A glutamate at the end of a helix stood out in this site on a transcriptional regulator: in the starting model, a nanobody loop met it with several hydrogen bonds. Nothing here rests on a binding measurement, as every structure and outcome was computed.

Target sequence: MPEAPPPAPTGDELLKVLSALGNPHRMRIVAALMESRNYVSALARLIGMGRPLLHMHLQRLEAAGLVAGTLEVAEDGKTVKYFDVTPFFYELTPRVVAQAAATITDTTETDRTAGRSAKEEAK

Starting nanobody: QLQLVESGGGLVQAGGSLRLSCTASGSTGSMGWFRQGPGKEREFVAVILWKSGVTYYVDSVKGRFTISRDNAKNTLYLQMNSLKSEDTAVYYCAAASIRNYIDYAYWGKGTRVTVSS

Predicted starting complex, target first:
């Protein structure tokens, strides 16, 4: 028997994944990491992104399980975090989305609507 | 040793166009353009990833500059349109090695672009 596929995502998990990938920068970061695993300062130089912004995007991707960090100690004794893409796979169909929606406990939709005016003005 | 040779720089009026080329002496990984204006630090301009072909640009050149690559010729291009005086700089070609895609390992000597008003 081949290994069983992972369980279908919960609505909260699927929301986190879609939110993480719903950004051009984060999609391009995934593409860059497909070339090779990398660490923040080198990846920032490679794609011309400021380190704080890149770090924020990597944290969003890591929190969604789309990339994973590994701590390594360099020759100079400093700790370096390497990021690599995970072997993630998500099937997106109307059925999968509807089933995932039934399990949502996240109030982000309500919070986003309630706070939308303030954040849109800040953007 | 892998070499990168830029060409296509010159003097152009504001609003004009130039096309830069960079020929690599062998295969490379991802390739990009950087520039250094008078009294400024070298800054990222654009990159094209070698596997996916995904491109990234600094905000100040989006919509005006187009990076492209001809892998058969080992040549990188930068089409620069709607040039502004702020684009005046020495433009450098850079490339990652095919064995290690983490960072830019090779750099050209640069080609000067001067944009006059």
């Amino acid at each position: 028997m081949p290994e069983a596929p992972p369980p279908a995502p919960t609505g909260d998990e699927l929301l986190k994944v879609l939110s993480a990938l719903g950004n051009p920068h984060r999609m391009r970061i995934v593409a860059a990491l497909m070339e090779s695993r990398n660490y923040v300062s080198a990846l920032a130089r490679l794609i011309g992104m400021g380190r704080p912004l890149l770090h924020m995007h990597l944290q969003r991707l890591e929190a969604a399980g789309l990339v994973a960090g590994t701590l390594e100690v360099a020759e100079d004794g400093k700790t370096v975090k390497y990021f690599d893409v995970t072997p993630f796979f998500y099937e997106l169909t109307p059925r999968v989305v509807a089933q995932a929606a039934a399990t949502i406990t996240d109030t982000t939709e309500t919070d986003r609507t309630a706070g939308r005016s303030a954040k849109e003005e800040a953007k | 040793q892998l070499q990168l040779v830029e060409s296509g720089g010159g003097l152009v009026q504001a609003g004009g166009s130039l096309r830069l080329s960079c020929t690599a002496s062998g295969s490379t990984g991802s390739m990009g353009w950087f520039r250094q204006g008078p009294g400024k630090e070298r800054e990222f301009v654009a990159v094209i990833l070698w596997k996916s072909g995904v491109t990234y640009y600094v905000d100040s050149v989006k919509g005006r500059f187009t990076i492209s690559r001809d892998n058969a010729k080992n040549t990188l291009y930068l089409q620069m349109n709607s040039l502004k005086s702020e684009d005046t700089a020495v433009y450098y070609c850079a490339a990652a090695s095919i064995r290690n895609y983490i960072d830019y390992a090779y750099w050209g000597k640069g080609t000067r672009v001067t944009v006059s008003s």

Numbering runs sequentially along each chain, not by an antibody scheme, and that glutamate is the target's E35. Mutations are always in the binder, and "the parent" means the best design up to that point.

The first design combined I102T and D103K. I102 had touched target N38 and Y39, with a backbone hydrogen bond to N38, while D103 lay against A42 and formed a salt bridge with R45. The pair underperformed the start in silico and gave no reliable pose. Lysine may have repelled R45, though neither mutation was tested alone.

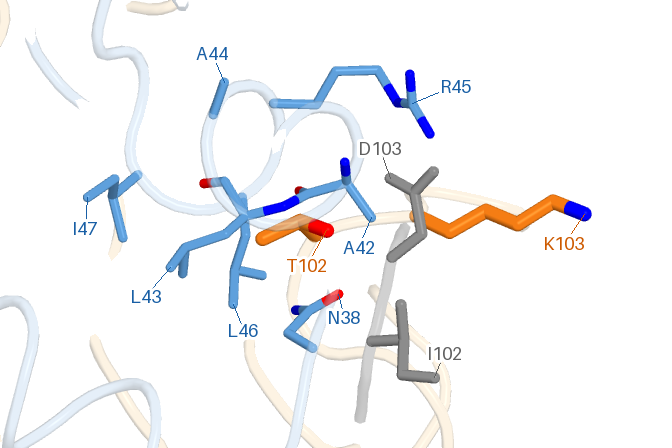
I102T and D103K overlaid on the parent's pose near target N38 and R45, with old side chains gray, new ones orange and target residues blue. In every panel, a dashed line is a polar contact in that particular model; the text goes by what most predictions agree on, which may be fewer bonds.

Y101P replaced a tyrosine that rested on target S36. This was a better predicted binder and became the parent. Proline kept the same contact, so the gain may have come from a stiffer loop.

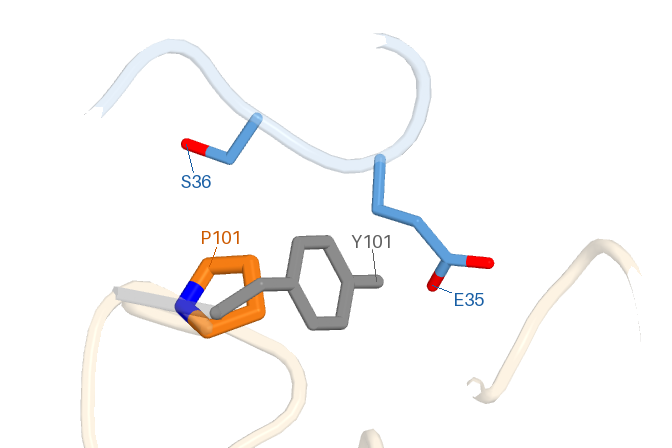
Y101P beside target E35 and S36.

W50S changed a residue whose backbone bonded to target E35. It outperformed the parent in silico and was carried forward. Serine added a side-chain bond to E35, and binder Y56 traded target H25 and M49 for hydrogen bonds to the backbone of R28 and I29. Removing the bulky indole perhaps let the interface settle differently.

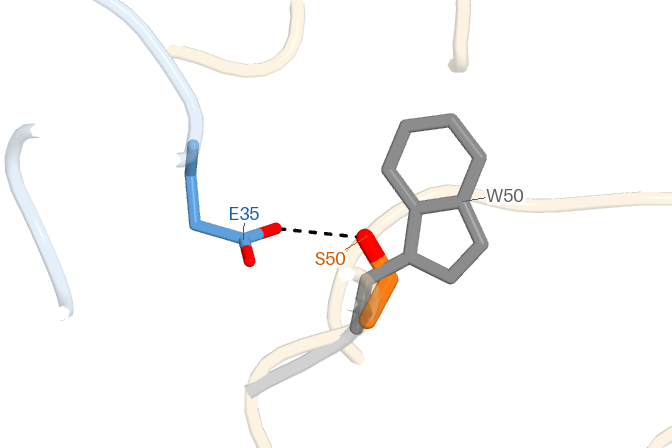
W50S beside target E35.

V54A trimmed a valine that sat against target R28 and A31. The result was a far poorer predicted binder. Alanine only grazed A31, and binder Y56 lost its bond to R28, although binder T55 gained one. The valine's methyl groups probably filled space against the helix.

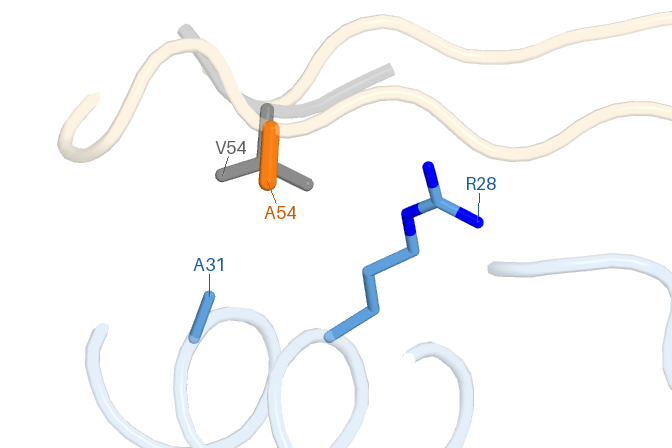
V54A with target R28 and A31.

L49P came together with Y56V. L49 had contacted target A31, A32 and E35, while Y56 lay against R28 and I47 and bonded to the helix backbone. This design underperformed badly in silico, with no dependable pose. Proline can distort a strand and valine lacks tyrosine's reach, so either could have been responsible.

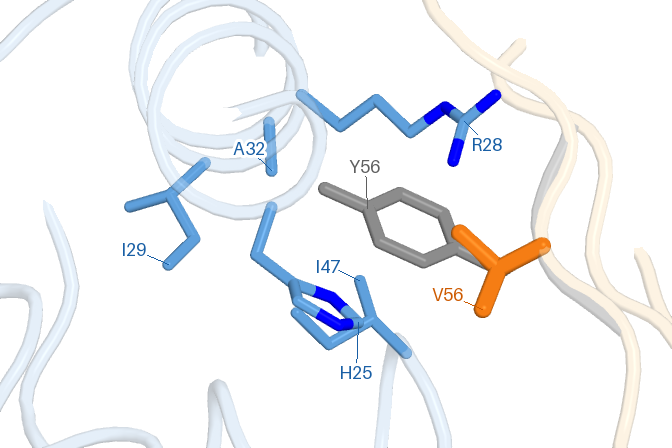
Y56V overlaid on the parent's pose near target R28, I29 and I47.

Y104R swapped out a tyrosine that leaned on target L46 and hydrogen-bonded to its backbone. Predicted binding was much poorer, and the nanobody could not be placed with confidence. A flexible cation near target R45 was presumably a poor substitute for the phenol ring.

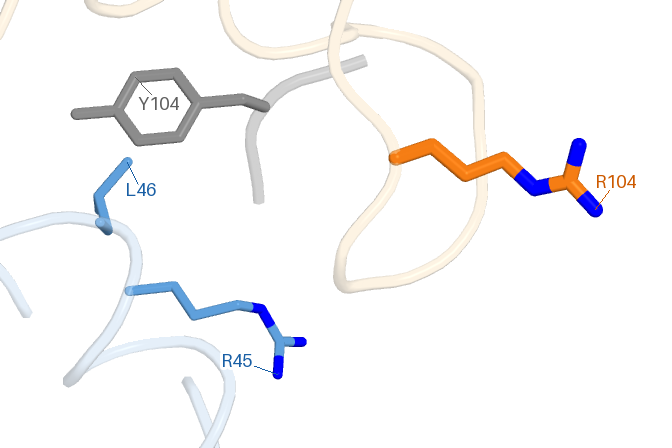
Y104R overlaid on the parent's pose beside target R45 and L46.

Y104H put a smaller polar ring at the same L46 contact. It fell far below the parent in silico. Histidine still touched L46 but missed the hydrogen bond, probably for lack of reach.

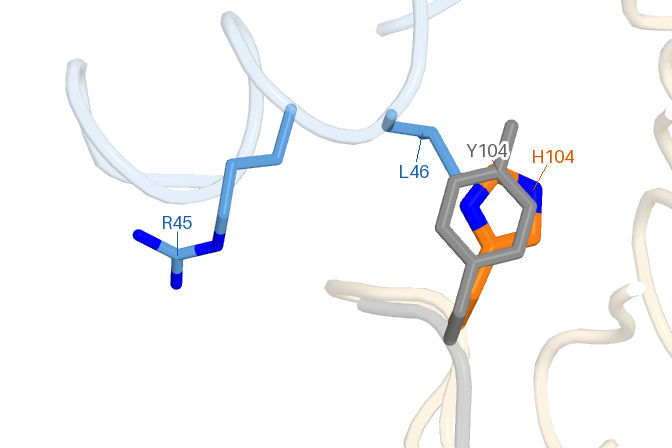
Y104H with target R45 and L46.

The next design paired V47A with D103G. Binder V47 had only brushed target L46 and I47, while D103 held the salt bridge to R45. Predicted binding was about unchanged, and the parent stayed. A47 still brushed L46, G103 made no lasting contact, and binder Y56 lost its bond to I29. The salt bridge seemed dispensable here, unless the two mutations offset each other.

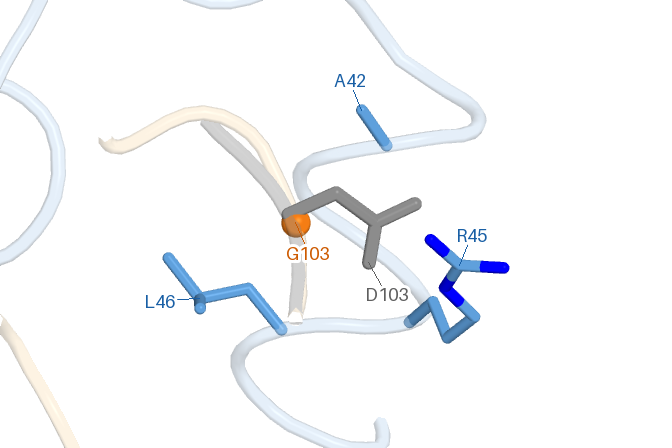
D103G near target A42, R45 and L46.

L49R altered the leucine lying on target A31, A32 and E35. In silico, it underperformed by a wide margin. No trustworthy pose emerged, plausibly because a long, charged side chain did not suit a surface formed by two alanines.

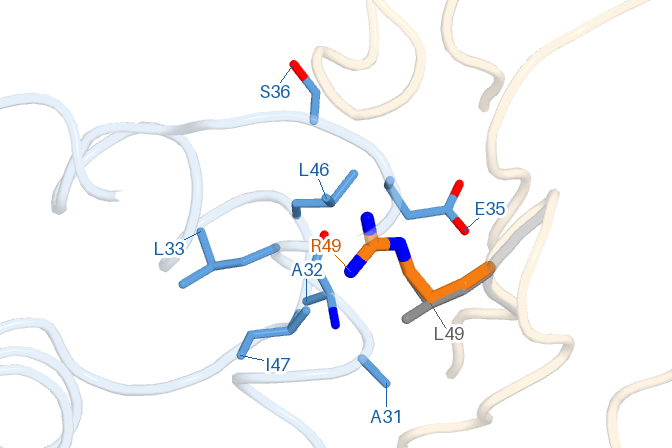
L49R overlaid on the parent's pose near target A31, A32 and E35.

S52N enlarged a serine in light contact with target A31 and E35. It made a far poorer predicted binder, without a convincing pose. Such faint contacts do not explain the loss, though room beside the helix may have been tight.

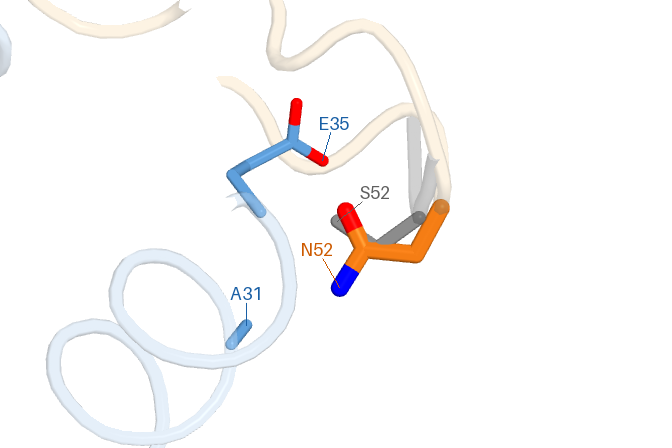
S52N overlaid on the parent's pose beside target A31 and E35.

S50D replaced the serine that bonded to target E35 through both backbone and side chain. The design ran about level with the parent in silico and was not kept. Aspartate retained the backbone bond despite the neighboring like charge, and binder S52 gained a backbone bond to E35. The side-chain bond from S50 was apparently not essential.

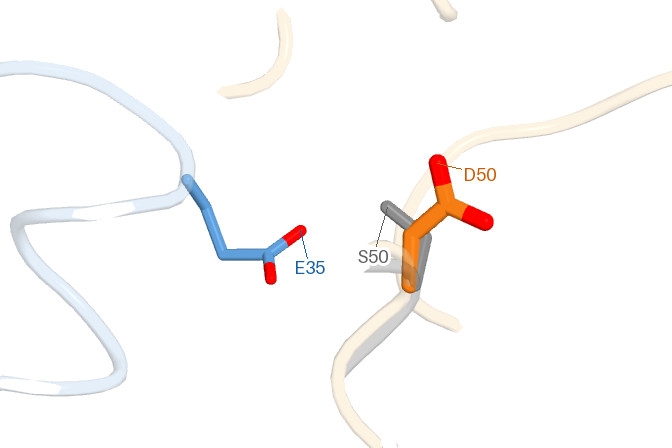
S50D beside target E35.

Y104F removed just the hydroxyl that bonded to the backbone of target L46. This design greatly underperformed the parent in silico, and its pose was uncertain. Since the ring remained, the result pointed to that hydrogen bond as an anchor.

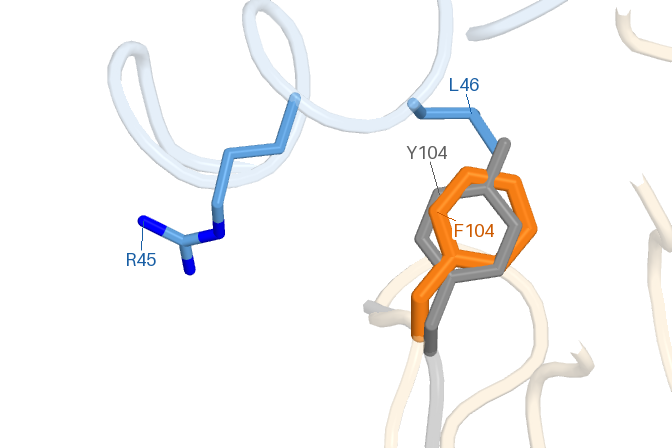
Y104F overlaid on the parent's pose beside target R45 and L46.

D103E and Y104L together changed the partners of target R45 and L46. A much poorer predicted binder resulted. E103 bonded to target Y39 instead of R45, L104 touched L46 without a hydrogen bond, and binder V54 came away from R28 and A31. Losing the tyrosine may have been enough, but the effects could not be separated.

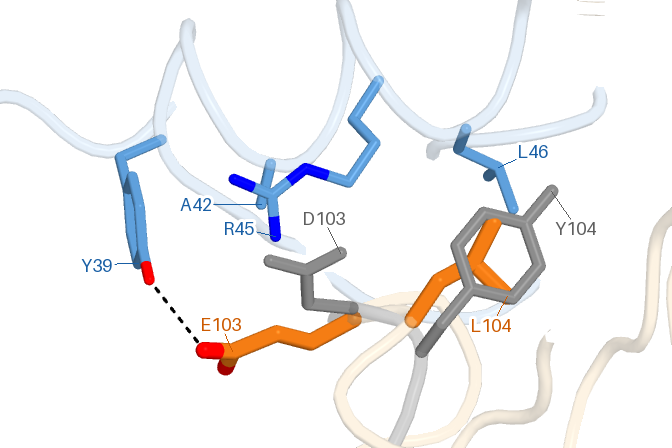
D103E and Y104L with target Y39, A42, R45 and L46.

V47F placed a ring where valine had skimmed target L46 and I47. The design trailed far behind the parent in silico and had no reliable pose. Phenylalanine was probably too large for the space.

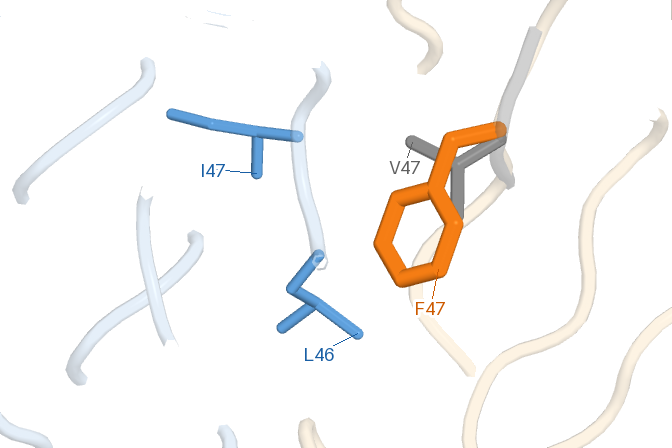
V47F overlaid on the parent's pose beside target L46 and I47.

S50R was combined with I102R. S50 had bonded to target E35, and I102 had rested on N38 and bonded to it through the backbone. The pair outperformed the parent in silico and took its place. Both backbone bonds survived and R102 also reached target Y82, while E35 lost its bonds to the side chains of binder residues 30 and 50. Arginine lying against an aromatic ring may have helped, but neither mutation could be credited alone.

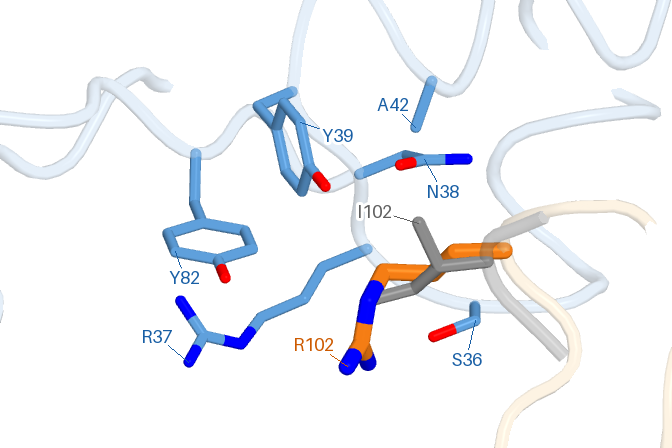
I102R with target N38, Y39 and Y82.

D103N neutralized the aspartate that touched target A42 and paired with R45. It was a far poorer predicted binder than the new parent. Asparagine made only a hydrogen bond to R45. Lost charge could not be the whole explanation, since glycine had been tolerated alongside V47A, perhaps by letting the loop adjust.

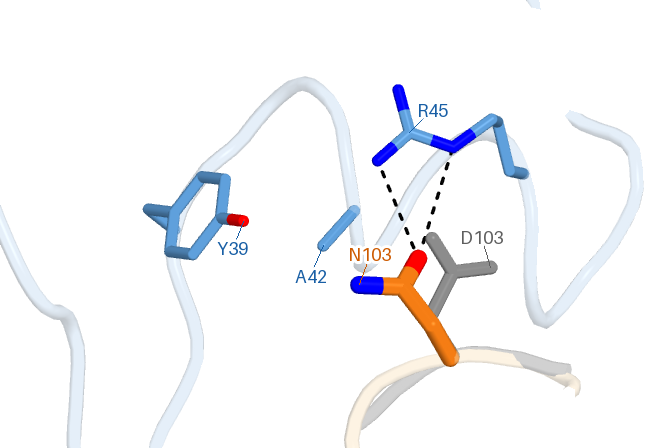
D103N with target Y39, A42 and R45.

The best design overall carried W50R, Y101P and I102R. It far outperformed the start in silico, and its interface was modelled with moderate confidence.

Final nanobody: QLQLVESGGGLVQAGGSLRLSCTASGSTGSMGWFRQGPGKEREFVAVILRKSGVTYYVDSVKGRFTISRDNAKNTLYLQMNSLKSEDTAVYYCAAASIRNPRDYAYWGKGTRVTVSS

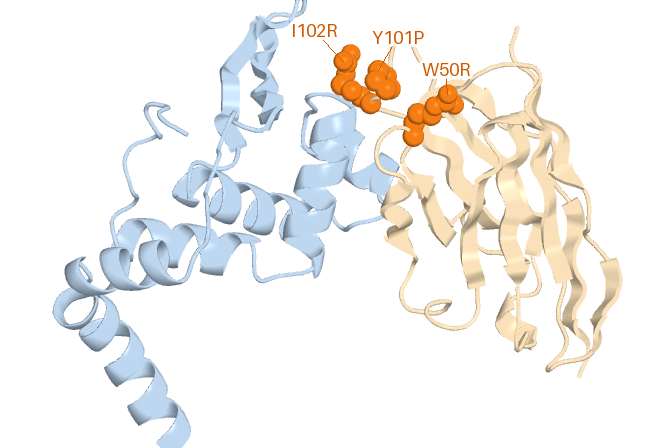
The final complex, with the target pale blue, the binder pale orange and side chains that differ from the start as orange spheres.

Against this target, the predictions favored a binder that covered the helical surface with hydrophobic side chains: L49 on A31 and A32, V54 on R28 and A31, and the untested F44 on I47 and G48. Two binder tyrosines reached the target backbone, Y56 at R28 and I29 and Y104 at L46, with the clearest case for the hydroxyl at 104.

Target E35 was held largely by the backbone of binder residues 50 to 52, and position 50 accepted varied polar side chains in place of tryptophan. The models also favored proline at 101 and arginine at 102 together with R50, while aspartate was the safest choice at 103, opposite target R45. They argued against adding bulk at binder positions 47 or 52, putting arginine at 49, shrinking V54, or replacing Y104.